# Substitutions in a nanobody modelled against the Vsr endonuclease

The target was the very-short-patch mismatch repair endonuclease (Vsr) of Enterobacterales, an enzyme that nicks DNA at G-T mismatches.

Target sequence: MRISQEKRSHIMRSIHSKNTKPEIIVDGILSNLDINYMAHCHSLYGKPDFLCEVYKAAIFVNGCFWHGHQCHMFRTPDSTNKYWVSKLQKNSERDIRVVSILNNLCYKVIVVWECALIGKRKLDPLVLQDCLEEWLLAGNGNCEIDSKGLKAMVSSI

Starting nanobody (VHH): ELQLVESGGGLVQAGGSLTVSCAASGRISDLYYMGWSRQAPGKERELVAVISYDGRTIYADTVKGRFTISRDNAKNTLYLQMNSLKPEDTAMYYCAALPFSDDGPIYWGQGTQVTVSG

This is the structural model for those sequences.
Amino acid sequence: MRISQEKRSHIMRSIHSKNTKPEIIVDGILSNLDINYMAHCHSLYGKPDFLCEVYKAAIFVNGCFWHGHQCHMFRTPDSTNKYWVSKLQKNSERDIRVVSILNNLCYKVIVVWECALIGKRKLDPLVLQDCLEEWLLAGNGNCEIDSKGLKAMVSSI
Amino acid sequence: ELQLVESGGGLVQAGGSLTVSCAASGRISDLYYMGWSRQAPGKERELVAVISYDGRTIYADTVKGRFTISRDNAKNTLYLQMNSLKPEDTAMYYCAALPFSDDGPIYWGQGTQVTVSG
């Protein structure tokens, strides 16, 4: 274990805080990795929630409902209402274009889904930290983290 | 069981404004999202606005710019402010909520009638 007992305890406290917004959870993990990063990067296409320039890594924290993520959190009130499904699918199409453009600018992209961060099926906080650290430090491609862990991004480019 | 009770409906002139409310029996801060749907006579129910736990909102194109969804977590109440009302906005307005649970129901209120004349 490369993380000290003190760092592990701090990570566990920050991740387990109730009512913590998903972005704050990821911010806490990045700060504990002792790396330079920028939050809310408005100057880069797609405005990633975090940017780690040294690793050319763009990080998005996406709401599962808002981005049409096919998981237990993506349910509409009127399940037969195709208007809302189509409206949310346009957000997914935009997300795909953003990844493609960032890849052309030589950035790798990760999406951390809300279902990994909050709710009934969120990841173990240490698993989440290990997934993000592994991708940041050693990953070469686009990935996502959801309630089931780290996986390659299927629709990247 | 979460209970949702709408109020504030009524008769209003075209071009007018109205606010409808939805009181929840539990803490709305524990809900993944809340929303407003409406159903006009002889038509399918349609979702018009959603607000998520973190305050983000989305609107149907037919109401965007005219309607504002909001909530007050301290009062456990959801609101829909409706401006520039049109006769086609006439409907029964229902409050809906989705908890964070993956196997729970979507909760619905009984509705409040909004009638836009003129």

The site on the target included the helical aromatic residues F65, W66, Y83 and W84, along with the charged K87 and E114. Loops contributed H72, M73 and the stretch from I118 to R121. Numbering here is sequential along each chain and follows no antibody scheme.

Every structure was predicted and every outcome computed, with nothing measured. Each variant was made from the best design so far, called the incumbent, and compared with it.

## Variant 1: S52V and L98K

Binder S52, in CDR2, lay against target W66 and hydrogen-bonded to it, while L98, in CDR3, rested on target R75. The calculation favored the pair, and both substitutions were carried forward.

V52 contacted target F65 and W66, and K98 met target M73 and hydrogen-bonded to the H72 backbone. Binder D103 gained a salt bridge to target R121, while some framework contacts with target P77 and D78 disappeared. Valine plausibly suited the aromatic surface and lysine supplied a hydrogen-bond donor, but their contributions could not be separated.

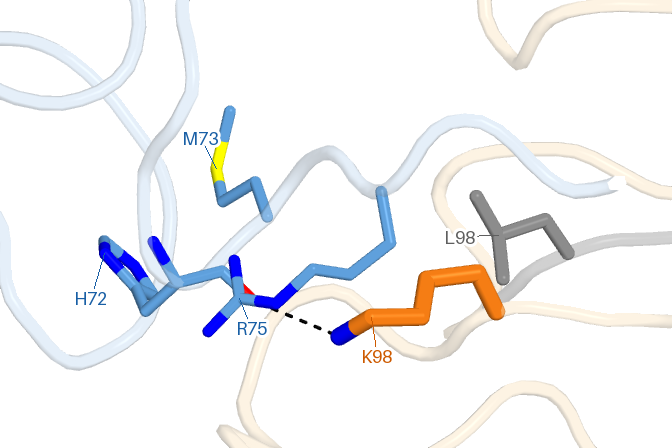
L98K is shown with target H72, M73 and R75, with the old side chain gray, the new one orange and target residues blue. Each close-up shows one of several predicted models, with close polar atoms joined by dashes; the text counts only contacts that most of the models share.

## Variant 2: Y32K and Y33W

In CDR1, Y32 touched target F65, M73 and E114, hydrogen-bonding to E114 and to the backbone of C64 and F65. Its neighbor Y33 touched target F65 and bonded to the R75 backbone. This variant was far inferior by the score and was dropped.

The nanobody could no longer be placed reliably. Losing the Y32 network, crowding by tryptophan, or both may have been responsible.

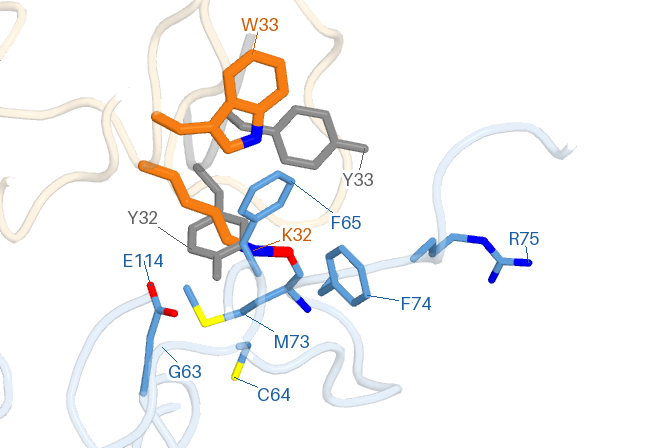
Y32K and Y33W are shown with target residues including C64, F65, M73, R75 and E114.

## Variant 3: Y59M

Y59, in CDR2, only grazed target Y83. The score was essentially unchanged, so the incumbent stayed.

Methionine made similarly marginal contact, which suggested that this side chain contributed little to the interface.

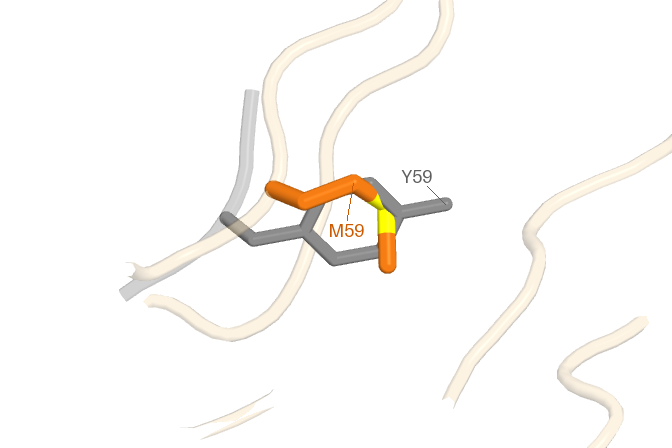
Y59M is shown with no target residue near enough to draw.

## Variant 4: I58D

I58, also in CDR2, sat against target W66, Y83 and K87. Aspartate proved superior by the score, and this variant became the incumbent.

D58 contacted target W66 and W84 and formed a salt bridge with K87, while binder L47 regained contact with target P77. The likely gain was electrostatic: a hydrophobic residue can lie along a lysine, but a carboxylate can pair with its charge.

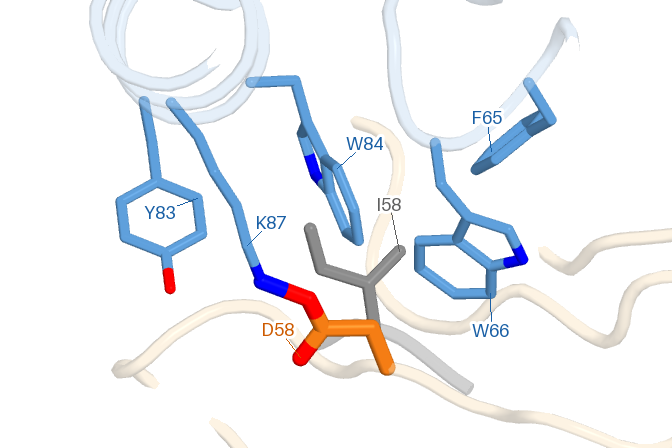
I58D appears among target F65, W66, Y83, W84 and K87.

## Variant 5: K98S

Binder K98 hydrogen-bonded to the backbone of target H72 and leaned on M73. Serine was strongly disfavored by the calculation, and lysine was retained.

No dependable arrangement of the complex emerged. Serine can also donate a hydrogen bond, but it was probably too short to reach the same backbone or cover the methionine.

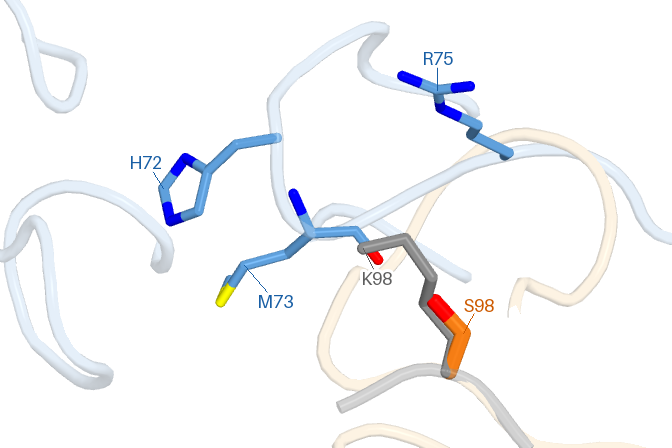
K98S is laid onto the earlier design's pose beside target H72, M73 and R75.

## Variant 6: Y33A

In the incumbent, binder Y33 contacted target F65 and P77. The alanine variant scored far below it and was discarded.

The prediction left the nanobody's position uncertain. Cutting the ring back to a methyl group presumably removed surface needed against target F65.

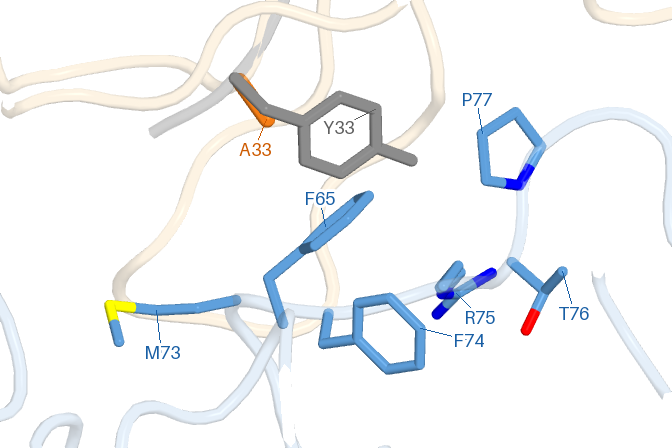
Y33A is overlaid on the earlier pose, with target residues including F65, R75 and P77.

## Variant 7: S101H

S101, in CDR3, made only glancing contact with target K120. The calculation heavily disfavored histidine, so serine stayed.

H101 lay against different target residues, C64 and C115. The change of partners suggested that the bulkier ring was accommodated only by repositioning the loop or the whole binder. A residue with little contact is not necessarily free to grow.

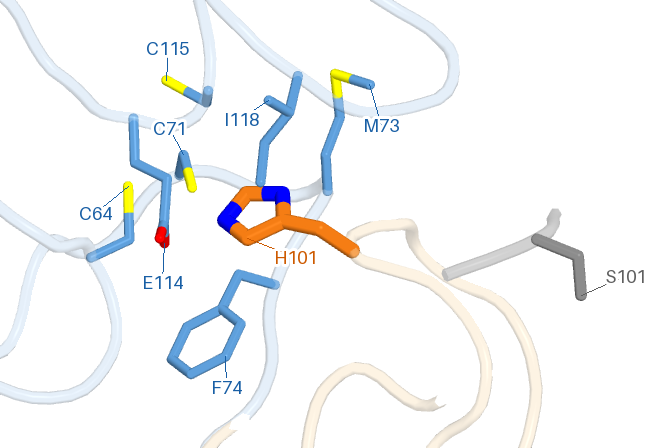
S101H is shown with the old binder laid onto the new pose, near target residues including C64 and C115.

## Variant 8: Y32F

This substitution removed only the hydroxyl of binder Y32, the residue that hydrogen-bonded to target E114 and the C64 and F65 backbone. The result was inferior by the score and was not kept.

F32 still touched target F65, M73 and E114 and added F74, but the hydrogen bonds were gone. Because the ring contacts survived, the comparison pointed to the hydroxyl itself as valuable.

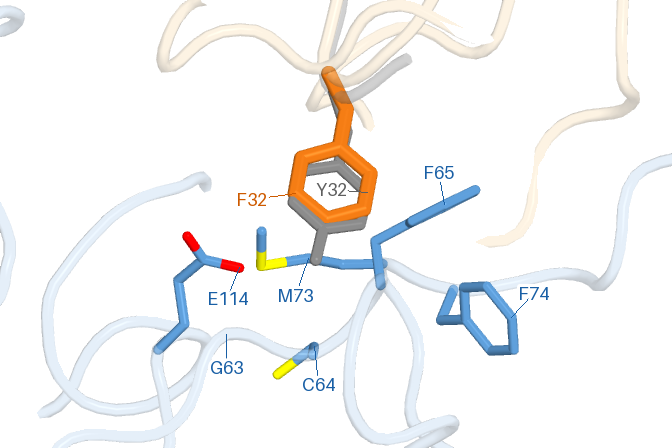
Y32F is shown with target G63, C64, F65, M73, F74 and E114.

## Variant 9: R56Y

R56, in CDR2, lay against target W66. Tyrosine was far inferior by the score, leaving the incumbent in place.

The modelled complex was too uncertain for contacts to be read. Arginine can make a cation–π interaction with tryptophan, and losing that was one possible explanation.

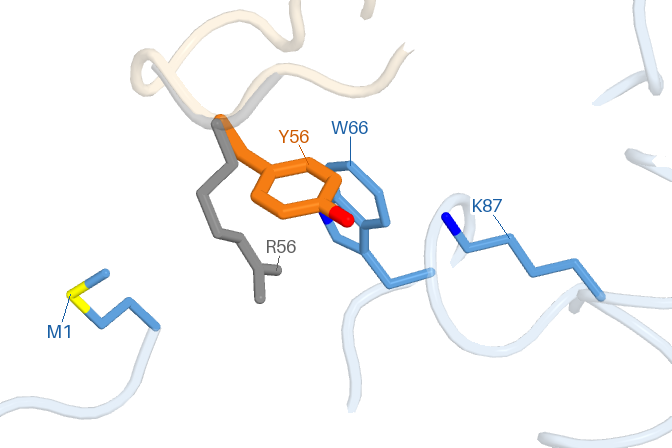
R56Y is laid onto the earlier pose with target M1, W66 and K87.

## Variant 10: D58Y

Binder D58 touched target W66 and W84 and paired with the charge of K87. The calculation disfavored tyrosine, and aspartate remained.

Y58 contacted all three residues but could not form the salt bridge. Binder L47 also lost its backbone hydrogen bond to target W84, and binder V50 lost contact with that ring. Extra aromatic surface apparently did not repay these losses.

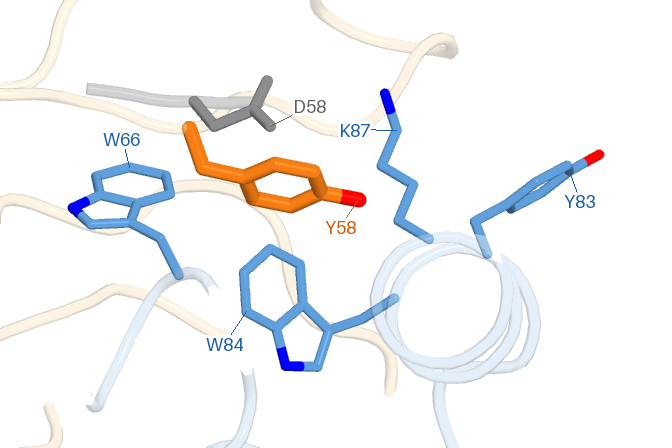
D58Y appears beside target W66, Y83, W84 and K87.

## Variant 11: I106E

I106, in CDR3, rested against target R75. Glutamate was favored by the calculation and joined the incumbent.

E106 had no persistent target partner, and binder L47 lost contact with target P77, so the contacts did not explain the gain. A charged side chain may simply have suited an exposed position better.

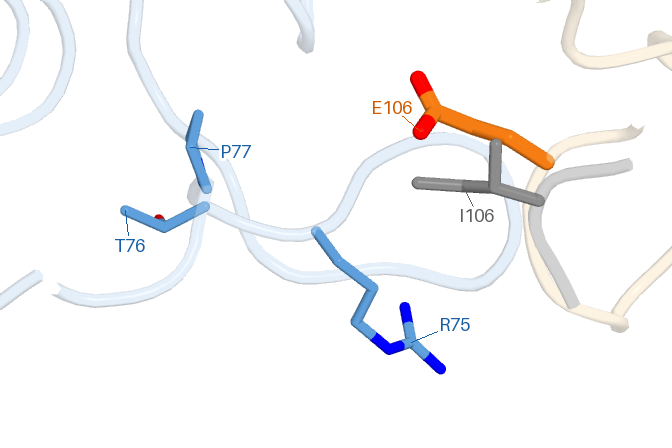
I106E is shown with target R75, T76 and P77.

## Variant 12: F100L and D103Y

In CDR3, F100 covered target M73, I118 and G119, while D103 formed a salt bridge with target R121. Together the substitutions were strongly disfavored, and neither was kept.

L100 only brushed the former partners of phenylalanine, and Y103 touched target H72 and R121 without a charge pair. Binder K98 also lost its bond to the target H72 backbone. Either substitution could have unsettled the loop.

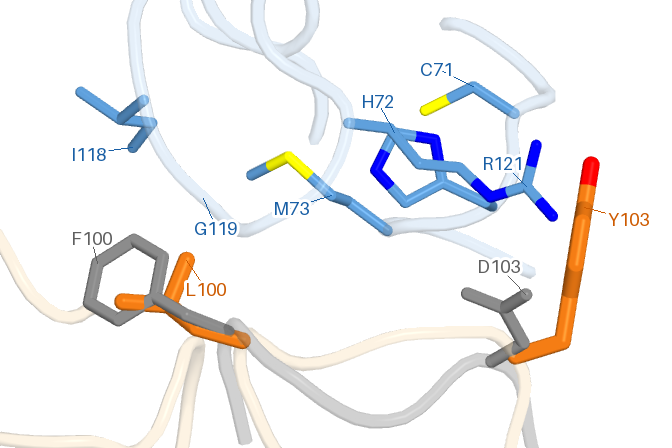
F100L and D103Y are shown with target residues including H72, M73, I118, G119 and R121.

## Variant 13: D58V and S101T

Binder D58 contacted target W66, W84 and its salt-bridge partner K87, and binder S101 now rested on target K120. By the score this variant was inferior, and the incumbent stood.

V58 kept both tryptophan contacts but lost target K87, T101 scarcely reached target K120, and binder Y59 lost a backbone hydrogen bond to target Y83. The missing salt bridge fitted the earlier results at position 58, although threonine may have shared the blame.

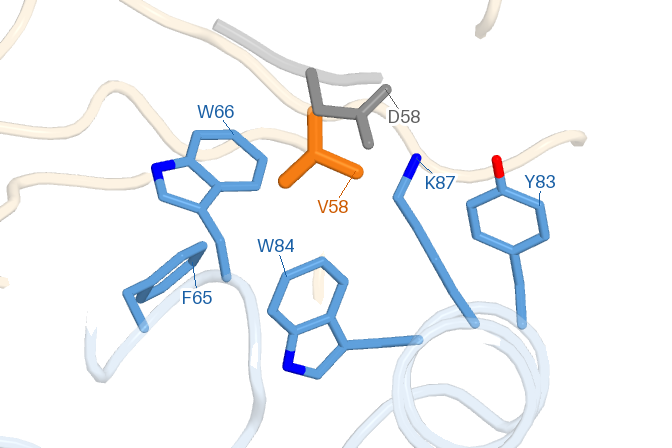
D58V appears among target F65, W66, Y83, W84 and K87.

## Variant 14: V50M

V50, in CDR2, touched target F65 and W84. The calculation came out heavily against methionine, so valine was retained.

M50 reached the same rings, and binder D54 gained a hydrogen bond to target W66, but binder K98 lost its bond to target H72. The longer side chain may have shifted the nanobody enough to disturb another loop.

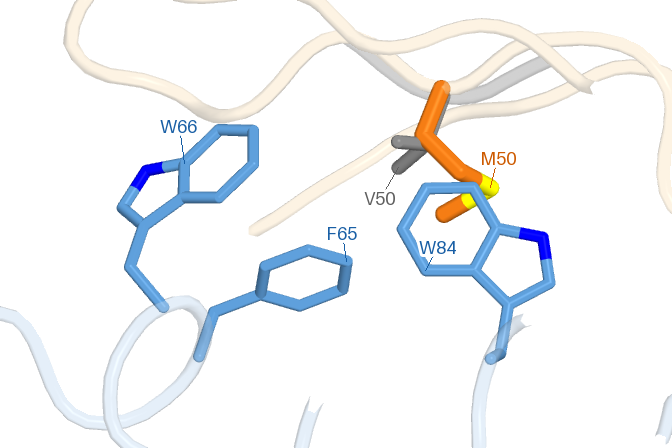
V50M is shown with target F65, W66 and W84.

## Variant 15: R56F

Binder R56 still had target W66 as its partner. Phenylalanine was disfavored by the calculation and was set aside.

F56 preserved that contact, while binder Y59 lost its backbone bond to target Y83. Two neutral rings had now fared worse than arginine, consistent with a role for its charge or flexibility. The contacts did not reveal why tyrosine cost more.

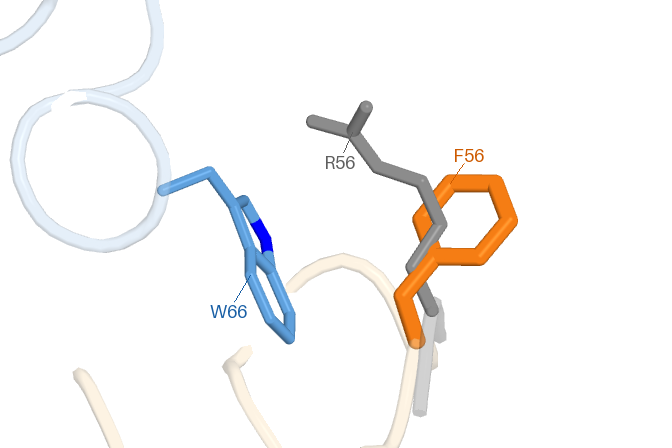
R56F appears next to target W66.

## Variant 16: S101D

Binder S101 lay against target K120. Aspartate came out about level by the score, and the incumbent was unchanged.

D101 kept the contact without forming a salt bridge, and binder Y59 and D61 lost interactions with target Y83. The position seemed to tolerate this small polar residue, but placing opposite charges nearby did not guarantee a gain.

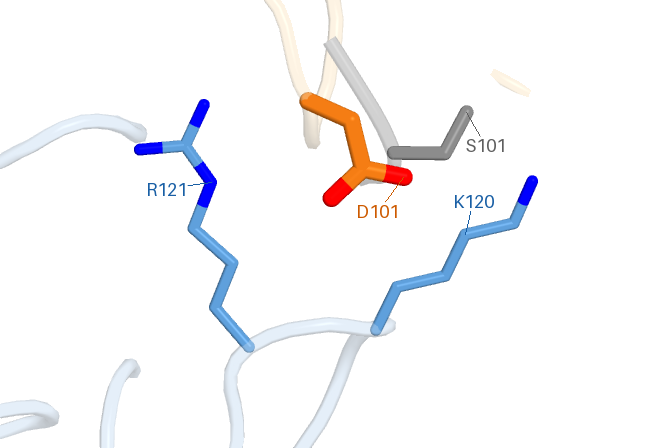
S101D is shown with target K120 and R121.

## Variant 17: Y33G

At this stage binder Y33 contacted only target F65. Glycine was far inferior by the score and was rejected.

As with alanine, the nanobody had no trustworthy placement. Loss of the ring was the likely common cause, perhaps compounded here by a more flexible backbone.

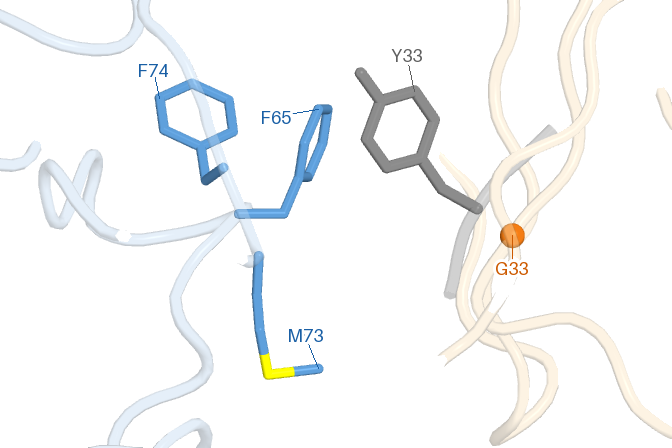
Y33G appears with target F65, M73 and F74.

## Variant 18: Y33P and Y53I

Binder Y33 touched target F65, while Y53, in CDR2, contacted target E114 and I118 and hydrogen-bonded to E114. The calculation strongly disfavored the pair, and both tyrosines stayed.

The prediction gave no reliable interface. Proline removed an aromatic ring and constrained the backbone, and isoleucine lacked a hydroxyl to offer target E114. Since other substitutions at position 33 had been very costly alone, the effect of Y53I remained unknown.

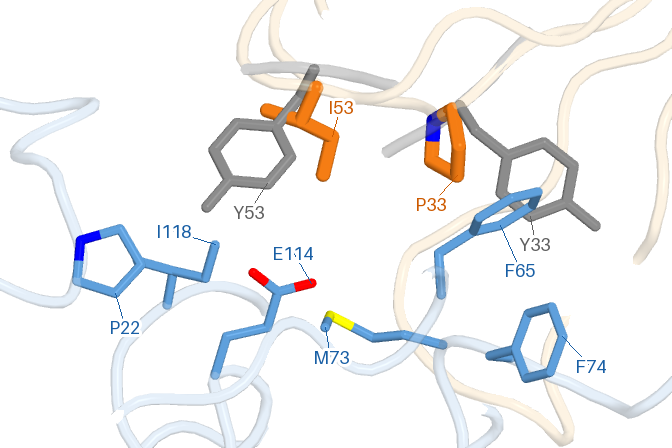
Y33P and Y53I are laid onto the earlier pose, with target residues including P22, F65, E114 and I118.

## The resulting design

The best design overall was variant 11, carrying S52V, I58D, L98K and I106E. It was far superior to the starting nanobody by the score, and its interface was predicted with confidence.

Final sequence: ELQLVESGGGLVQAGGSLTVSCAASGRISDLYYMGWSRQAPGKERELVAVIVYDGRTDYADTVKGRFTISRDNAKNTLYLQMNSLKPEDTAMYYCAAKPFSDDGPEYWGQGTQVTVSG

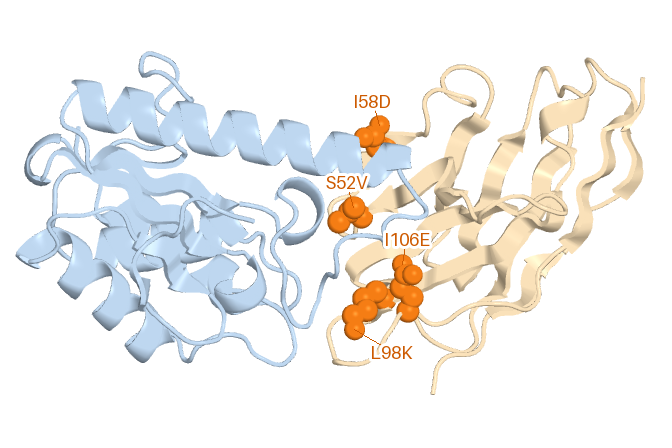
The whole final complex is shown with the target pale blue, the binder pale orange and the side chains that differ from the start as orange spheres.

## What the predictions favored at this site

Around target F65, the predictions favored two CDR1 tyrosines. Binder Y32 combined ring contacts with hydrogen bonds to target E114 and the nearby backbone, and every variant that replaced binder Y33 fared far worse. Compact valines at binder positions 50 and 52 covered the adjoining aromatic surface, and arginine at 56 was preferred beside target W66.

Elsewhere, the favored polar residues had definite partners: aspartate at binder position 58 for target K87, and a long donor, lysine, at 98 for the target H72 backbone. Binder Y53, F100 and D103 supplied a hydrogen bond, hydrophobic cover and a salt bridge, respectively, although none was tested alone. Glutamate was preferred to isoleucine at 106 despite having no steady partner.

On the binder, the predictions argued against removing the hydroxyl at 32 or the ring at 33, shortening 98, neutralizing 58, placing aromatics at 56, and adding the bulk of methionine at 50 or histidine at 101.